# Tuning a minibinder against a DUF2147 protein

Target, a DUF2147 domain-containing protein from Gammaproteobacteria: MALSFKLLALFFAFGAQAADIAGIWKHADKPAWLNVDLQSSVITVQKHNDVPAAEGLTIIKDLSAAPPIWYGKMYAAEQGGYIPVTLQLKDKQTLIVVAADATEILKLTRP

Starting binder, 71 residues: QEEEEEEEVEEMPEKLQGYANAEELEALLDRVKMSRRRRRRLQRLLRAAPGNPIGLAMVLLLIIWYQIFDP

The site combines hydrophobic target residues (V51, A53, A54, L57, I59, M74, Y75, A77 and L106) with polar ones such as H27, H48 and E78. The starting binder meets it with its first and fourth helices and some loop residues. All structures and binding outcomes here are predictions from modeling, not measurements. Each step mutates the incumbent, meaning the best design so far.

## 1. Y66T

Binder Y66, in the fourth helix, rests against target E78 and hydrogen-bonds to it. With threonine there, predicted affinity rises, and Y66T is carried forward. T66 loses the E78 interactions and only grazes target K30, so the contacts do not explain the gain.

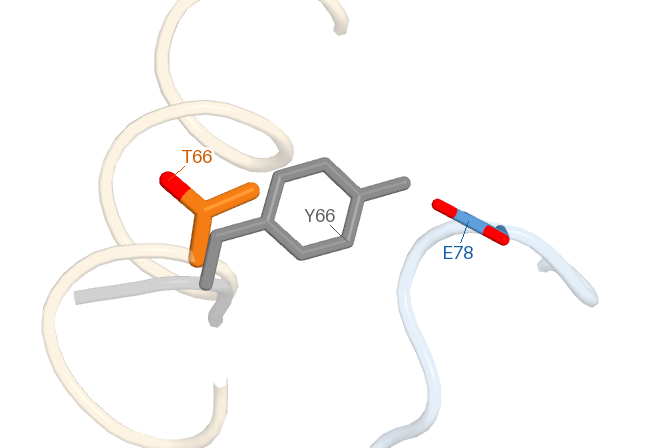
Y66T beside target E78, with the old side chain gray, the new one orange and the target blue. Dashes in these pictures mark polar contacts in a single prediction; the description keeps to bonds found in a majority of the models.

## 2. Q67N

Next door, binder Q67 touches target V51 and hydrogen-bonds through its backbone to target H48. Shortening it by one methylene is computed to be strongly unfavorable, so Q67 stays. Asparagine keeps both interactions, and binder L16 gains contact with target L57, leaving no evident cause for the drop.

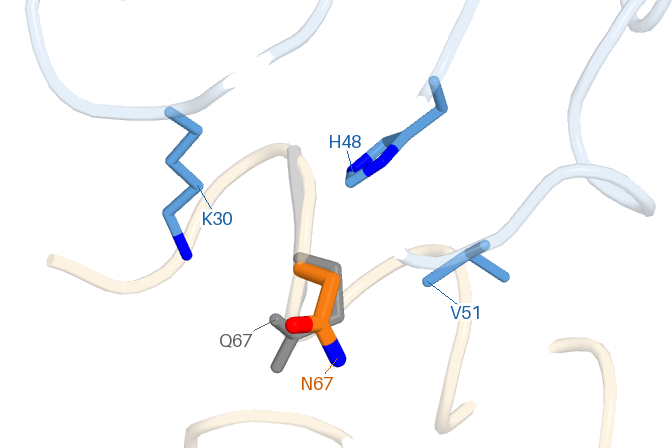
Q67N with target K30, H48 and V51.

## 3. K15Q and P71L

Neither K15 in the binder's first helix nor P71 at its C-terminus has a steady target contact. Predicted affinity is higher for the double mutant, which becomes the incumbent.

L71 lies against target M74 and I105, while Q15 just brushes target L57. Binder W65 and F69 pick up target I59 and I60, respectively, and binder Q67 gains a hydrogen bond to target K30. Added hydrophobic burial by leucine is a plausible explanation, but the two mutations' contributions cannot be separated.

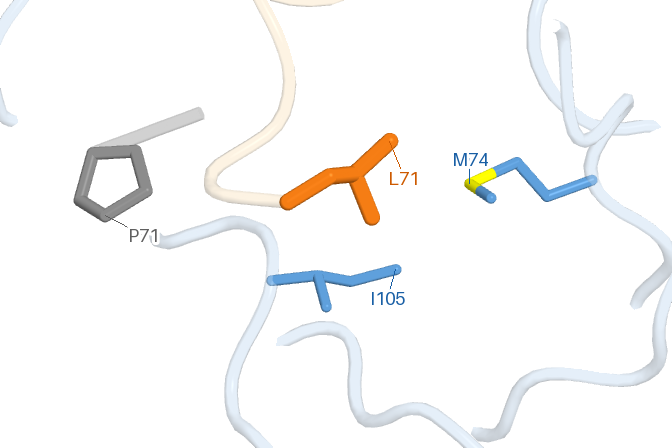
P71L with target M74 and I105, the old binder overlaid on the new pose.

## 4. W65M and L71N

Binder W65, in the fourth helix, spans target L57, I59, Y75 and A77 and hydrogen-bonds to the Y75 backbone; binder L71 covers target M74 and I105. Predicted affinity falls on replacing both, and the incumbent stands.

M65 touches only target Y75 and lacks the indole NH donor, while N71 has no steady partner. Lost packing at either position, or the missing hydrogen bond, could be responsible.

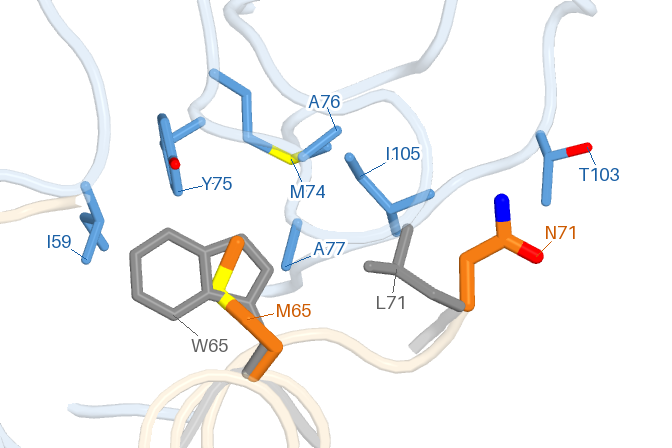
W65M and L71N among target residues including I59, M74, Y75 and I105.

## 5. M12Q

In the first helix, binder M12 leans on target Y75. The glutamine variant is expected to be a weaker binder and is dropped.

Q12 keeps that contact and adds hydrogen bonds to target Y82 and the target T58 backbone. However, binder W65, Q67 and L71 lose their links to target I59, K30 and M74, respectively. The new bonds may not repay those losses plus the cost of stripping water from an amide.

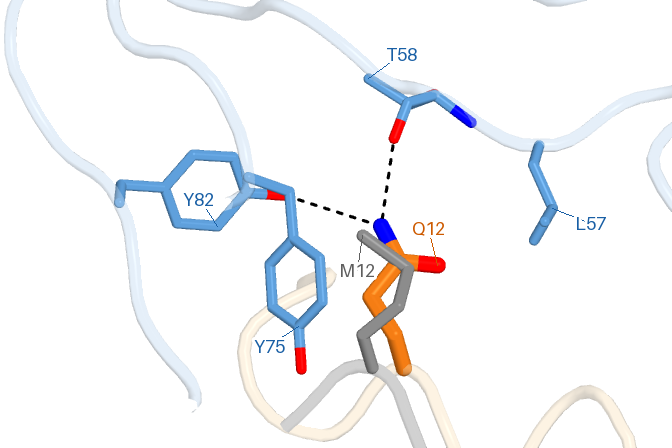
M12Q with target L57, T58, Y75 and Y82.

## 6. I64L

Binder I64, in the fourth helix, sits against target A54 and L57. Predicted affinity falls sharply with leucine, so I64 remains.

L64 only skims target V51, A54 and L57, and binder L60, L62 and W65 lose contacts too. Moving the branch one carbon outward probably spoils a close fit and changes how the helix seats.

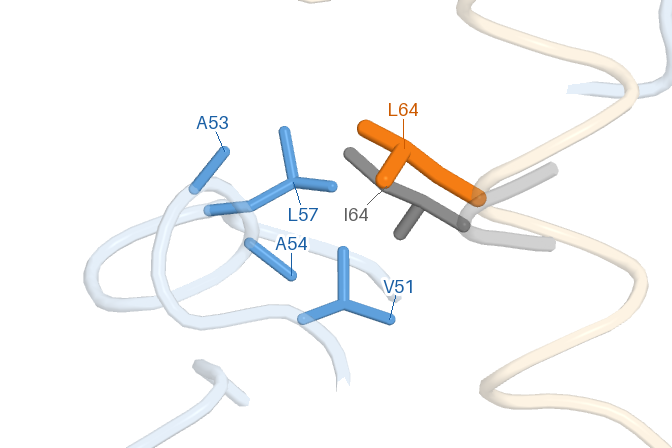
I64L facing target V51, A53, A54 and L57.

## 7. L16W and L62M

Binder L16, in the first helix, grazes target A53, while binder L62, in the fourth, contacts target A77 and E78. Together the mutations are computed to be highly unfavorable, and neither is kept.

W16 reaches target L57 and T58, but M62 retains only target A77, and binder L61, W65 and Q67 each lose an interaction. The bulky indole might displace the binder, or methionine might fit poorly; this pair cannot tell us which.

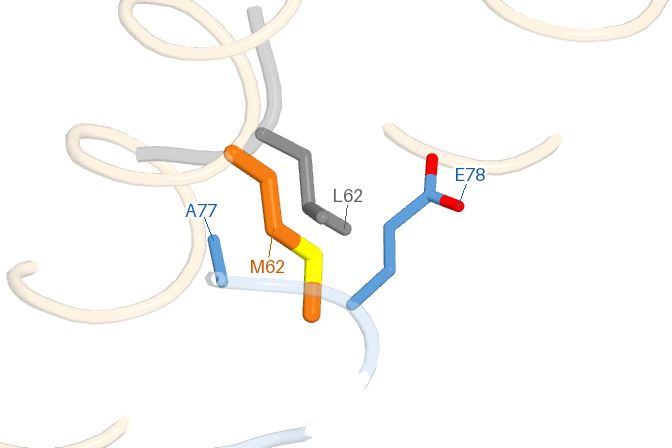
L62M next to target A77 and E78.

## 8. L61I

From the fourth helix, binder L61 presses on target Y75 and A77. Isoleucine gives much lower predicted affinity, leaving the incumbent in place. I61 touches the same residues, so the contacts offer no explanation, though beta branching may suit this helical position poorly.

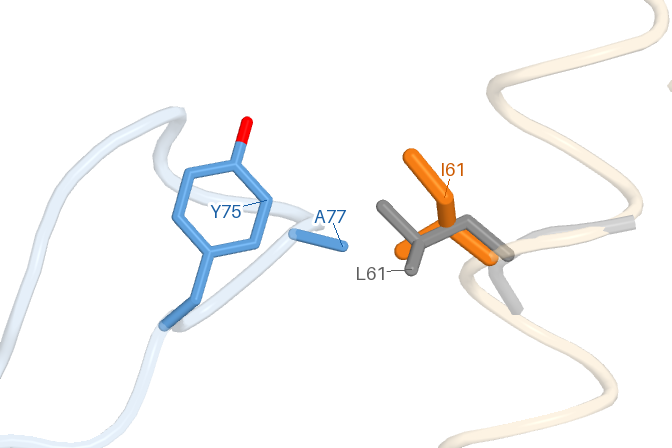
L61I with target Y75 and A77.

## 9. V32I and F69M

Both positions are in binder loops: V32 lightly touches target D50 and V51, and F69 nestles among target I59, I60, M74, I105 and L106. This variant is expected to be a far weaker binder and is discarded.

I32 makes the same light contacts, whereas M69 keeps only target M74. Binder W65 and Q67 also lose their hydrogen bonds to target Y75 and K30. Removing the ring is a likely cause, although V32I may contribute.

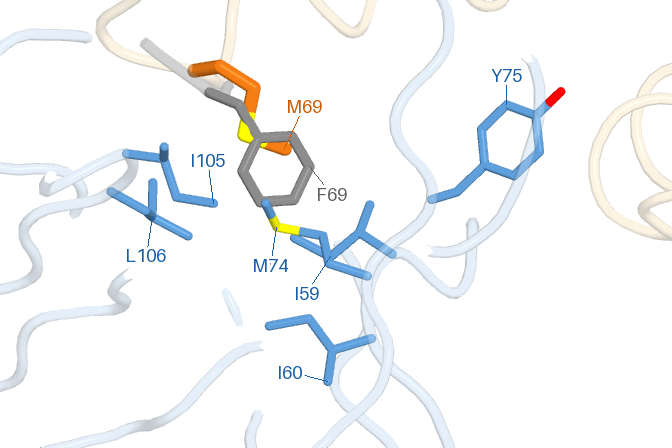
F69M amid target I59, I60, M74, Y75, I105 and L106.

## 10. W65M and Q67N

Binder W65 contacts target L57, I59, Y75 and A77, and binder Q67 touches target V51 while hydrogen-bonding to target K30 and H48. Predicted affinity is lower with the pair, so the incumbent holds.

M65 still meets target I59 and Y75 but loses the bond to the Y75 backbone. N67 bonds to target K30 and H48 in a different arrangement and leaves V51. Reduced packing at both positions may account for the decline.

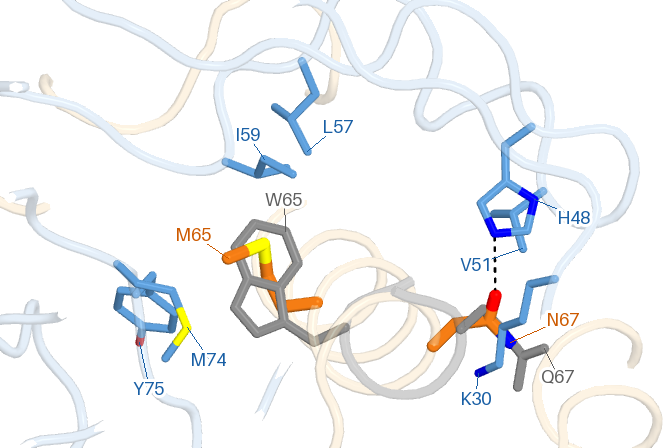
W65M and Q67N with target residues including K30, H48, I59 and Y75.

## 11. T66Y

Binder T66 makes only glancing contact with target K30. Restoring the original tyrosine is computed to be unfavorable, and threonine stays.

Y66 regains its hydrogen bond to target E78, but binder W65, F69 and L71 lose target I59, I60 and M74, respectively, even as W65 finds other contacts. Read alongside step 1, this suggests that accommodating tyrosine costs more than its hydrogen bond returns.

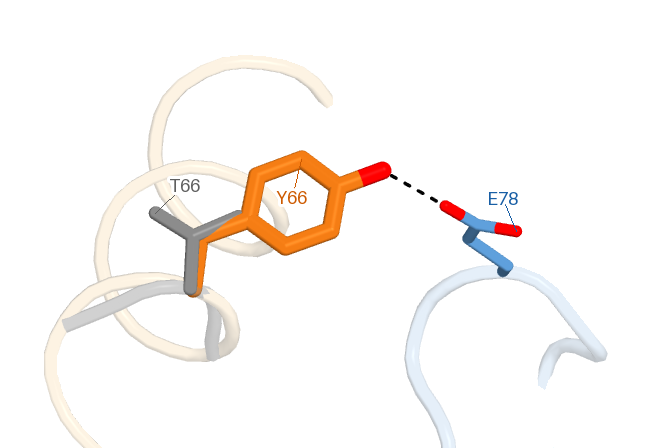
T66Y beside target E78.

## 12. F69I

Here binder F69, which contacts target I59, I60, M74, I105 and L106, changes alone. Predicted affinity falls steeply, and F69 is retained. I69 reaches only target M74 and I105. As with methionine, a smaller hydrophobic side chain seems unable to fill the space the ring occupies.

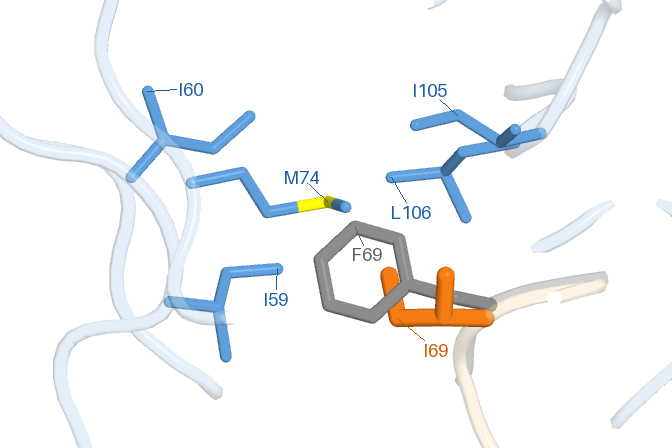
F69I with target I59, I60, M74, I105 and L106.

## 13. L60F and L71E

Binder L60, in the fourth helix, touches target A53, and binder L71 lies on target M74 and I105. Predicted affinity is far lower after these mutations, so both are dropped.

The variant cannot be placed reliably on the target, leaving its contacts unknown. Crowding by phenylalanine and a charge against a hydrophobic patch are both possible causes.

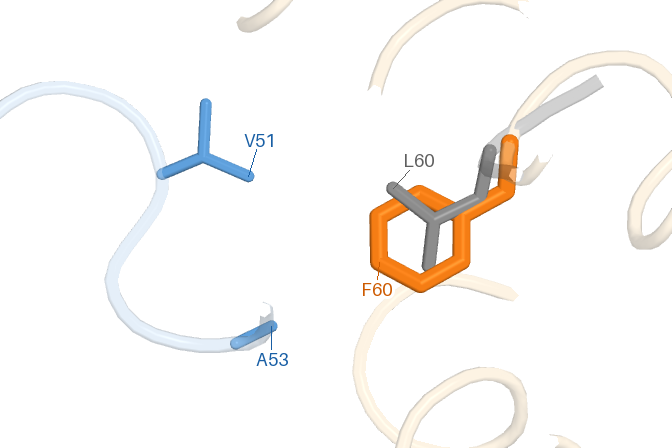
L60F near target V51 and A53.

## 14. K33F and F69W

Binder loop residue K33 brushes target K30, while binder F69 occupies the patch around target I59, M74 and L106. The combination is computed to be very unfavorable, and the incumbent is unchanged.

No dependable binding geometry emerges. Tryptophan may be too large for that patch, but K33F could also be responsible.

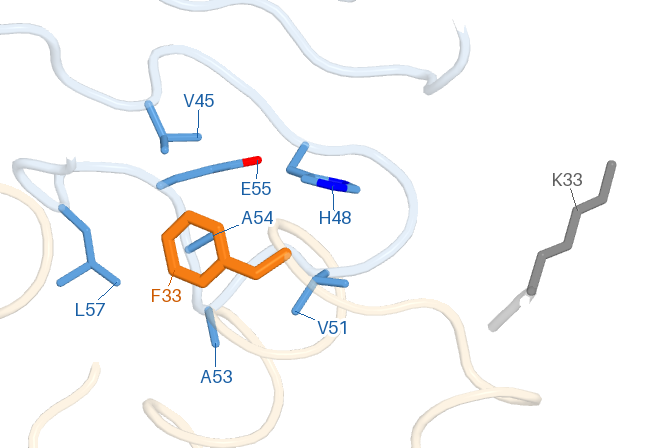
K33F, with the variant overlaid on the earlier pose, and target residues including H48, V51 and L57.

## 15. V9A

Binder V9, in the first helix, has no persistent contact with the target. Predicted affinity rises with alanine, making this the new incumbent.

A9 packs against target Y82 and hydrogen-bonds through its backbone to target Y75. Binder E5 also gains contact with target Y82 and a salt bridge to target K61. The smaller side chain probably lets the helix approach more closely.

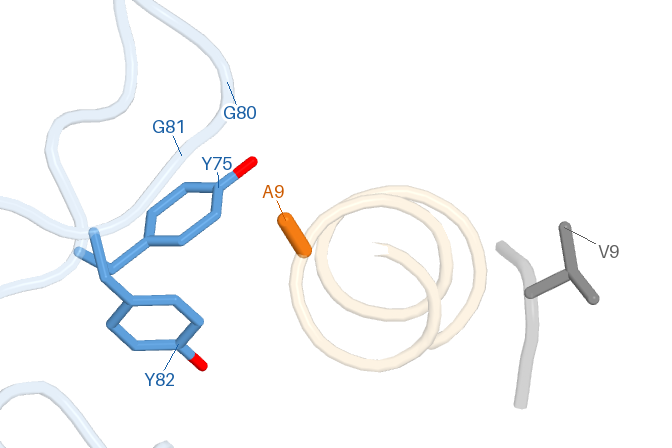
V9A with target Y75, G80, G81 and Y82, the old binder overlaid on the new pose.

## 16. K33D

Binder K33 lies at the edge of the interface, just touching target K30. Reversing its charge leaves predicted affinity essentially unchanged, and the incumbent is kept. D33 also only grazes that lysine, perhaps too loosely for charge to matter, and binder I64 loses contact with target V51.

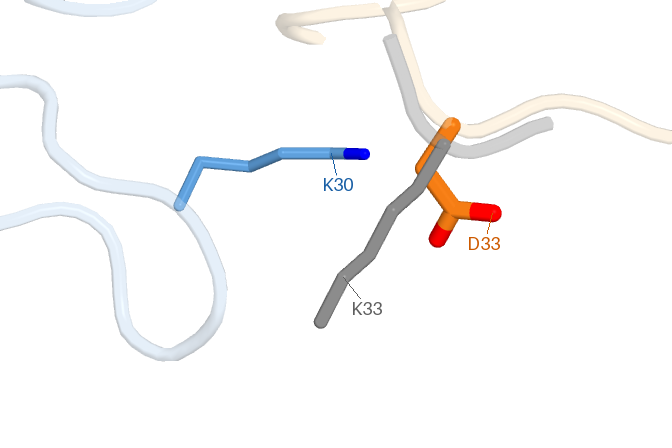
K33D beside target K30.

## What this target wants

The best design comes from step 15 and carries V9A, K15Q, Y66T and P71L. Its predicted affinity is much higher than the starting binder's, and its interface is modeled with confidence.

Final binder: QEEEEEEEAEEMPEQLQGYANAEELEALLDRVKMSRRRRRRLQRLLRAAPGNPIGLAMVLLLIIWTQIFDL

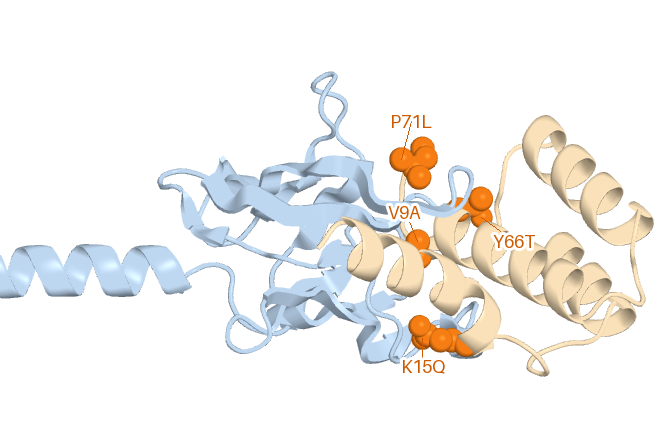
The final complex, with the target pale blue, the binder pale orange and the mutated side chains as orange spheres.

The predictions favor a closely fitted hydrophobic face built from binder L61, I64, W65 and F69. Shape matters: position 61 prefers leucine to isoleucine, 64 prefers the reverse, and 69 does best with phenylalanine. Tryptophan at 65, bonded to the target Y75 backbone, and leucine at 71, covering target M74 and I105, also look useful, though both were changed only in pairs.

Around that core, the favored binder has glutamine at 67, threonine at 66, methionine at 12 and a small alanine at 9. In the final model, binder E5 and E8 pair with target K61, and binder R41 with target E78.

The predictions argue against shrinking the aromatic anchors, shortening Q67 or putting polar residues at hydrophobic contacts. Extra hydrogen bonds, as from binder Q12 or Y66, are not favored when packing elsewhere is lost.